Side-chain preferences of a nanobody against ribosomal protein bS6

A tryptophan on one strand of the bacterial small ribosomal subunit protein bS6 marks the site considered here. Beside it, methionine, valine, isoleucine and tyrosine side chains form a largely nonpolar surface bordered by charged residues. The binder is a nanobody of 125 residues. All structures and outcomes described below come from computation, and none has been measured at the bench.

Target sequence: MPVMRAYELMIIFDGDLSEEAVSGYLSNITSTVESEDGKVVNLLNTEPWGRRKFSYRINHKWEGFYVVLEIATQASNIDSSDRILRLADRSEIVRHKIIRLPDDEAVKRGLLEGETV

Starting nanobody: EVQLVESGGGLVQPGGSLRLSCAASGFTLLLFAMSWVRQAPGKGLEWIGRIDMFDDTDYNPSLKSLVTISRDNSKNTLYLQMNSLRAEDTATYYCARDIVPDGAGSGNLEALDYWGQGTTVTVSS

In silico complex, binder last:
Amino acid sequence: MPVMRAYELMIIFDGDLSEEAVSGYLSNITSTVESEDGKVVNLLNTEPWGRRKFSYRINHKWEGFYVVLEIATQASNIDSSDRILRLADRSEIVRHKIIRLPDDEAVKRGLLEGETV
Amino acid sequence: EVQLVESGGGLVQPGGSLRLSCAASGFTLLLFAMSWVRQAPGKGLEWIGRIDMFDDTDYNPSLKSLVTISRDNSKNTLYLQMNSLRAEDTATYYCARDIVPDGAGSGNLEALDYWGQGTTVTVSS
């Protein structure tokens, strides 16, 4: 079995970006993850995420739309998702961050196989 | 369930150093801004500083030279390094999660939605 790892991928979209454009980005990431035998396990777009004000101005804006994807995939394959976001138009993707979850925490959250929480 | 558990407090002599830890569970610490706050006996809460989701730090100007905030993502743990401690640094020290993940909520204690139980530091000879 390939070694699977869990990640949290946070994306901050421009607050004026249409729902259709946001969905397009999220579909592209999901398709990429799945094409590499990974899975987007959760999409988090409600409190504490979703539409939030910035504490300072970014891209001439005071707010953005925050989404977190919880992803299970092989270690090297998260780079494909990272590349999509690095190459994206900064007027649409304000920021992104990828964090690997420790395996024990990922199992507790149900992101990796083996143990139920 | 979001939980924050501070540790590392205790008795330290004046001039000494101490590192406090804050173990986070139920959320990914790196995705949030985190603050340290203290309360001296008989006094109100005093904000010490914060580290945001982009690893930028901001400190209370009166404490800036004495403290350093860091974190270890592999352990989901926040740290407060304190140096040159004096009797007036005797307090209960709290870590807290900030609802403003990407920037300075500097000194705004109302932005802190989850708090640990605190760890007590006593600076005494």

Numbering is sequential along each chain and follows no antibody scheme. In the starting model, CDR1 of the binder lies against target W49 and its neighbours, CDR2 meets target M10, R95 and K97, and CDR3 reaches target R52 and Y66. Each candidate carries one mutation and is compared with the parent, the best design at that point.

The first mutation, T to Y at position 28 in CDR1, is predicted to destabilize the complex. The parent's threonine hydrogen bonds to target E8 and R109 and rests against target I99. With tyrosine, the binder cannot be placed reliably. Its hydroxyl sits at the end of a long, rigid ring, probably too far out to serve the same partners. T28 stays.

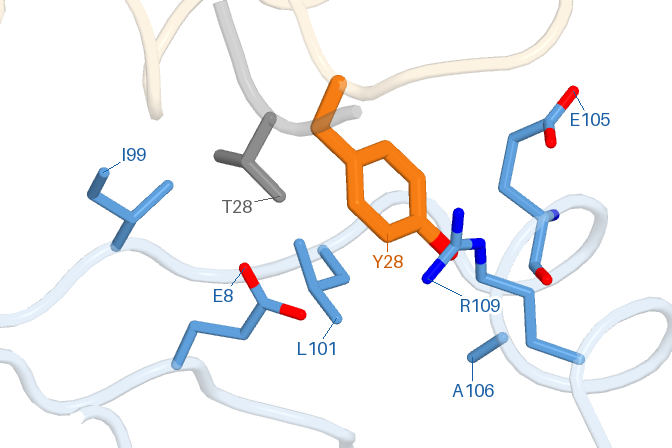
T to Y at position 28, with the old side chain in gray, the new one in orange, and target residues including E8, I99 and R109 in blue. Dashes in these pictures mark polar contacts in a single prediction; the text goes by what most predictions agree on, which may be fewer bonds.

With F to V at position 32, also in CDR1, the modelled binder appears to hold the target less tightly. F32 lies against target P48 and W49, both good partners for an aromatic ring. The valine candidate yields no trustworthy arrangement, but its shorter side chain plausibly fails to span these two residues. The parent keeps F32.

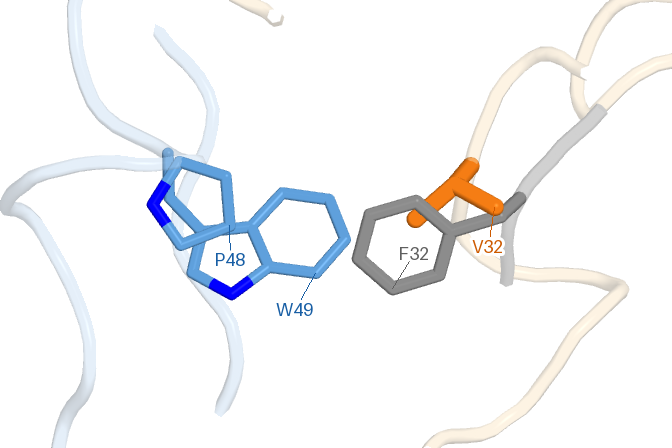
F to V at position 32, beside target P48 and W49.

With M to L at position 53 in CDR2, the binder is expected to bind about as tightly as before. Both residues touch target M10 and make a backbone hydrogen bond to target K97. One medium-sized nonpolar side chain seems to stand in for the other, and the parent is unchanged.

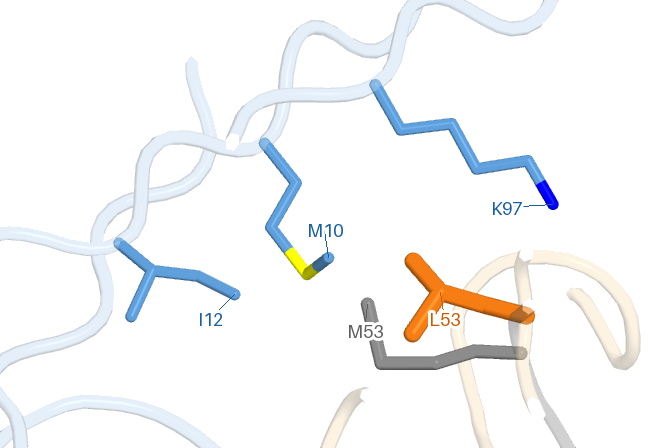
M to L at position 53, with target M10, I12 and K97.

For P to I at position 101 in CDR3, the computed consequence is a gain in complex formation. Proline contacts only target Y66, whereas isoleucine reaches W49 as well. Elsewhere, binder F54 picks up a contact with target I12. Fuller coverage of the nonpolar surface is the likely benefit, and I101 is carried forward.

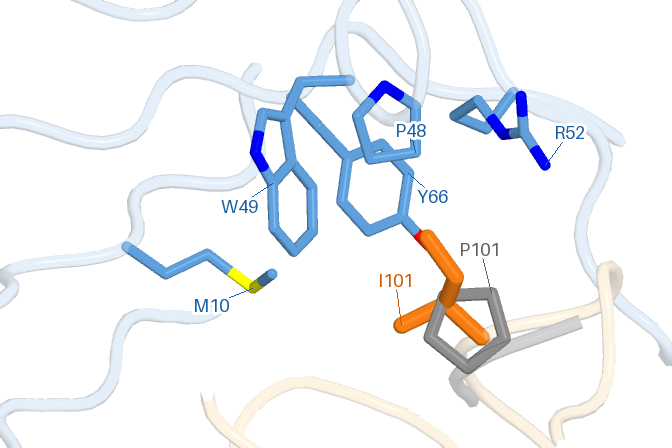
P to I at position 101, among target residues including M10, W49 and Y66.

Once L to R at position 30 is introduced, predicted affinity falls sharply. In the parent, this CDR1 leucine leans on target I99 and makes a backbone hydrogen bond to target K97. The arginine candidate has no dependable placement. A positive charge may be unwelcome so near target K97 and R109, and the mutation is dropped.

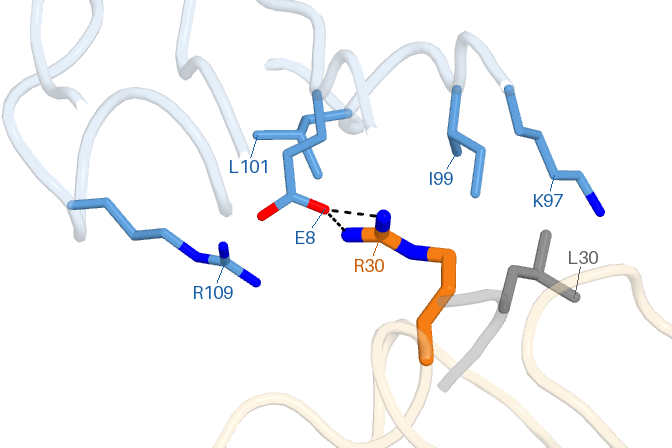
L to R at position 30, with target residues including K97, I99 and R109.

V to G at position 100 in CDR3 leaves the modelled stability of the complex essentially unchanged. Valine sits against target S55, while glycine only grazes target K53. The valine's contact with this polar loop residue therefore seems to contribute little. The parent retains V100.

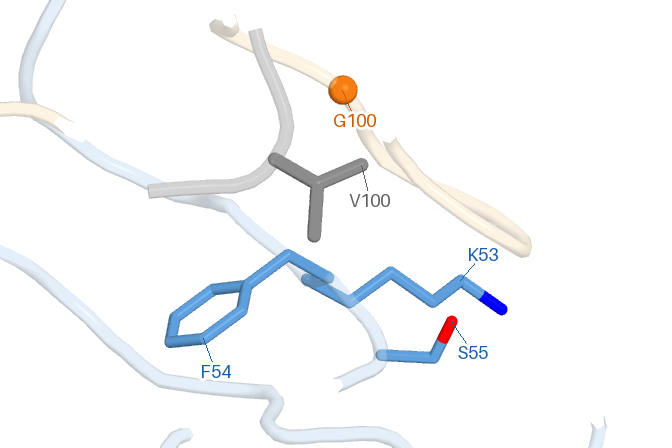
V to G at position 100, near target K53, F54 and S55.

With L to T at position 31 in CDR1, the binder appears in the prediction to bind far less tightly. L31 nestles among target E8, M10, W49, V68 and I99, and with threonine the binding geometry becomes uncertain. A shorter, polar side chain that branches close to the backbone probably fills this mostly hydrophobic pocket poorly. Leucine stays.

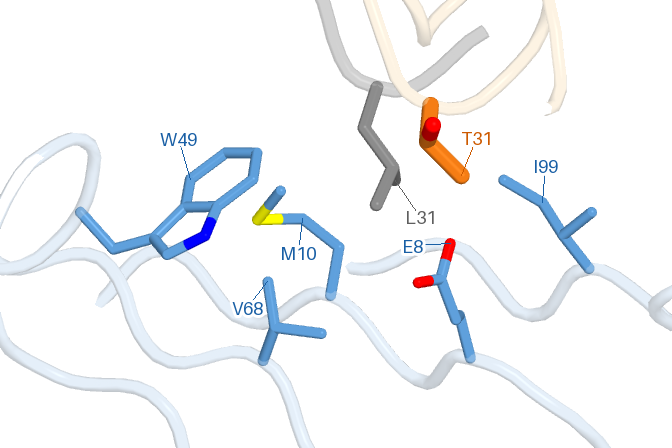
L to T at position 31, among target E8, M10, W49, V68 and I99.

With G to L at position 103 in CDR3, binding is expected to be about as tight as the parent's. Glycine brushes target S55 and Y56, and leucine makes only a glancing contact with target R95. The added bulk apparently finds little surface to bury, and it is not adopted.

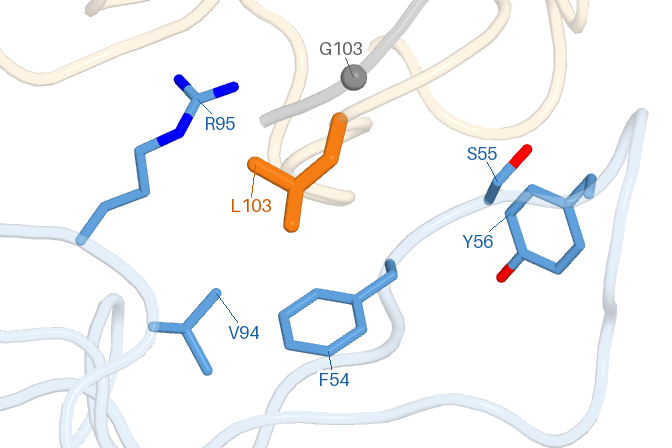
G to L at position 103, with target residues including S55, Y56 and R95.

G to Q at position 103 makes no appreciable difference to predicted complex formation. Glutamine settles against target Y56, which glycine hardly reaches, yet the closer contact brings no evident return. The position seems tolerant of size and polarity, and G103 remains.

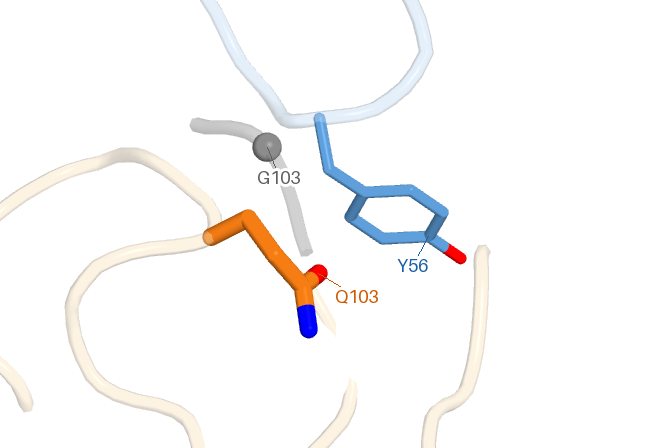
G to Q at position 103 beside target Y56, with the old binder superimposed on the new pose.

With D to I at position 102 in CDR3, computed affinity holds steady. Aspartate forms a salt bridge with target R95. Isoleucine gives this up but contacts target I12, F54 and Y66, and backbone hydrogen bonding to target S55 persists with either residue. The nonpolar contacts may offset the lost charge pair. The parent keeps D102.

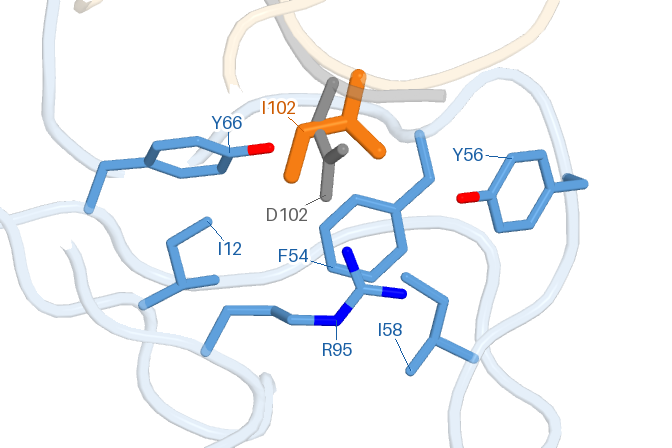
D to I at position 102, with target residues including I12, F54, Y66 and R95.

M to P at position 53 is predicted to stabilize the complex. In the current parent, methionine touches target M10 and K97. Proline keeps the M10 contact and the backbone hydrogen bond to K97, but no longer rests against that lysine. These contacts do not explain the gain, although the ring may hold CDR2 in a suitable shape. P53 joins I101 in the parent.

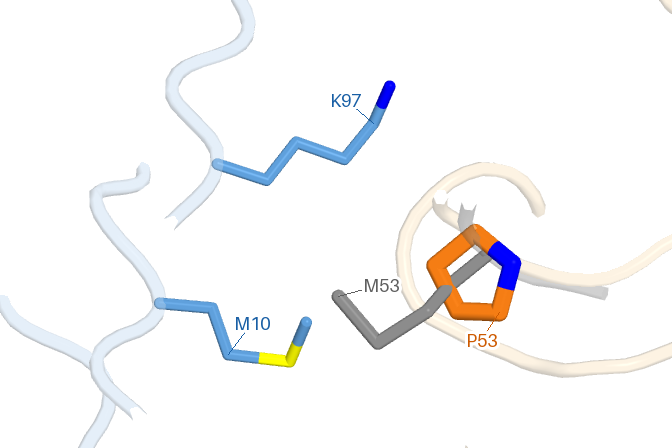
M to P at position 53, beside target M10 and K97.

With L to I at position 31, the modelled binder appears to grip the target much more weakly. Isoleucine retains target W49 and V68 but loses the leucine's contacts with E8, M10 and I99. Because the two side chains match in size and are both nonpolar, shape is the likely cause. Isoleucine, like threonine, branches at the beta carbon, whereas leucine branches farther out and can spread across the pocket. L31 is kept.

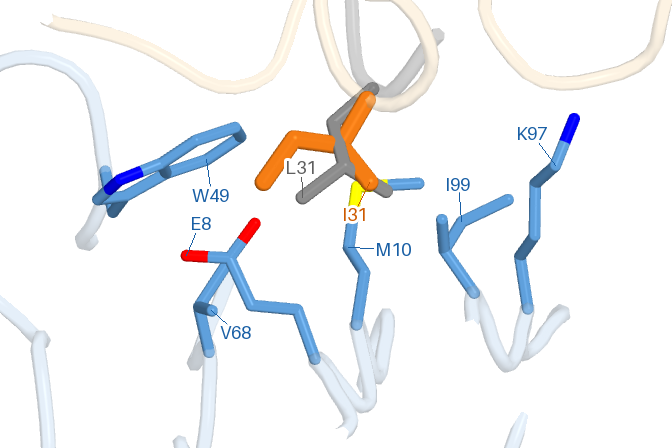
L to I at position 31, with target E8, M10, W49, V68, K97 and I99.

With P to I at position 53, the binder is expected to bind far less tightly. The residue itself still touches target M10 and keeps its backbone hydrogen bond to target K97, but its neighbours suffer. Binder F54 loses target M10 and I12, and binder D56 loses its salt bridge to target R95, although binder L30 gains a backbone hydrogen bond to K97. Since leucine and methionine behave alike here, beta branching, together with the loss of proline's rigidity, may be what disturbs CDR2. Proline stays.

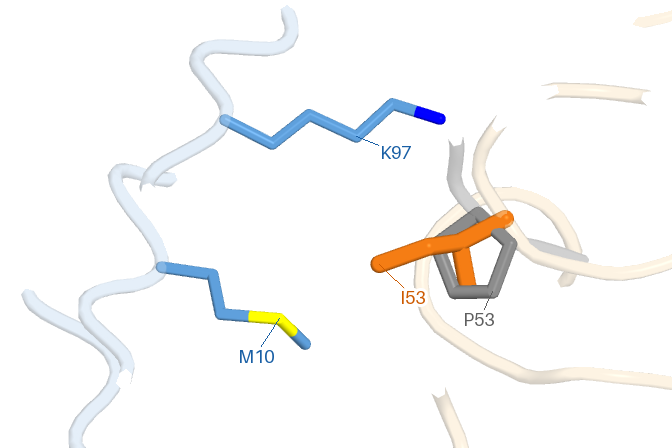
P to I at position 53, beside target M10 and K97.

L to G at position 30 brings a computed gain in complex formation. Leucine lies against target I99, whereas glycine only skims target K97 and I99, and a hydrogen bond from binder N73 to the backbone of target R100 disappears. The contacts offer no reason for the improvement. Relief of crowding or greater backbone freedom is possible, and either would be compatible with the poor showing of arginine. G30 enters the parent.

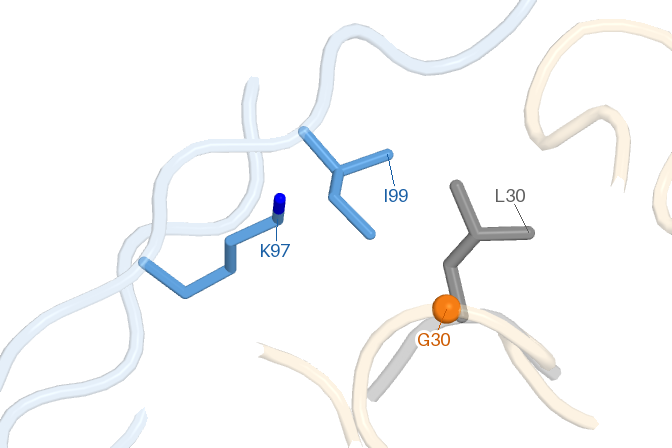
L to G at position 30, near target K97 and I99.

With T to S at position 28, predicted affinity falls. Serine preserves the hydrogen bonds to target E8 and R109 but loses the contact with target I99, which suggests that threonine's methyl group matters. Taken with the tyrosine result, this implies that a hydroxyl alone is not enough. T28 is retained.

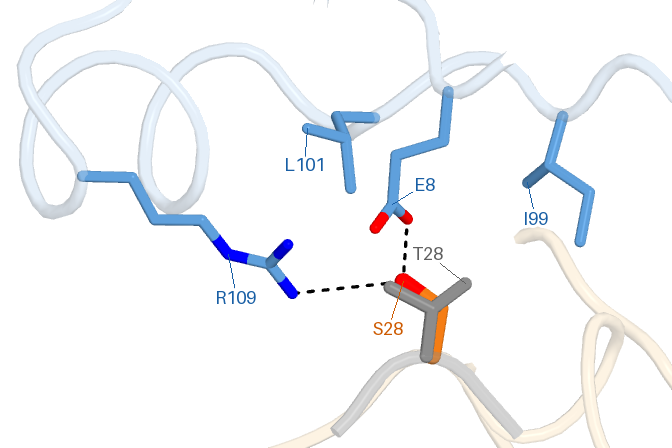
T to S at position 28, with target E8, I99, L101 and R109.

The best design of the series combines P to I at position 101, M to P at position 53 and L to G at position 30. It is predicted to bind far better than the starting nanobody, though its interface is modelled with only moderate confidence.

Final nanobody: EVQLVESGGGLVQPGGSLRLSCAASGFTLGLFAMSWVRQAPGKGLEWIGRIDPFDDTDYNPSLKSLVTISRDNSKNTLYLQMNSLRAEDTATYYCARDIVIDGAGSGNLEALDYWGQGTTVTVSS

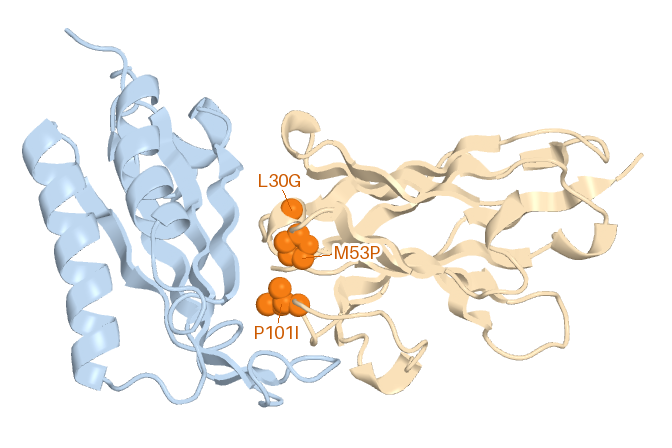
The whole final complex, with the target in pale blue, the binder in pale orange, and the side chains that differ from the start as orange spheres.

Against this target, the predictions favor closely fitted nonpolar side chains over the strands around W49 and M10. In the binder's CDR1, that means leucine at 31 for the pocket, phenylalanine at 32 against target P48 and W49, and threonine at 28 to combine hydrogen bonding with a small hydrophobic contact. Glycine is preferred at 30. In CDR2 they favor proline at 53, with binder F54 on target M10 and I12 and binder D56 paired with target R95. In CDR3 they favor isoleucine at 101, spanning target M10, W49 and Y66, while positions 100, 102 and 103 tolerate the replacements tried. The changes to avoid are beta-branched residues at 31 and 53, arginine at 30, a small side chain such as valine at 32, and either tyrosine's bulk or serine's missing methyl at 28.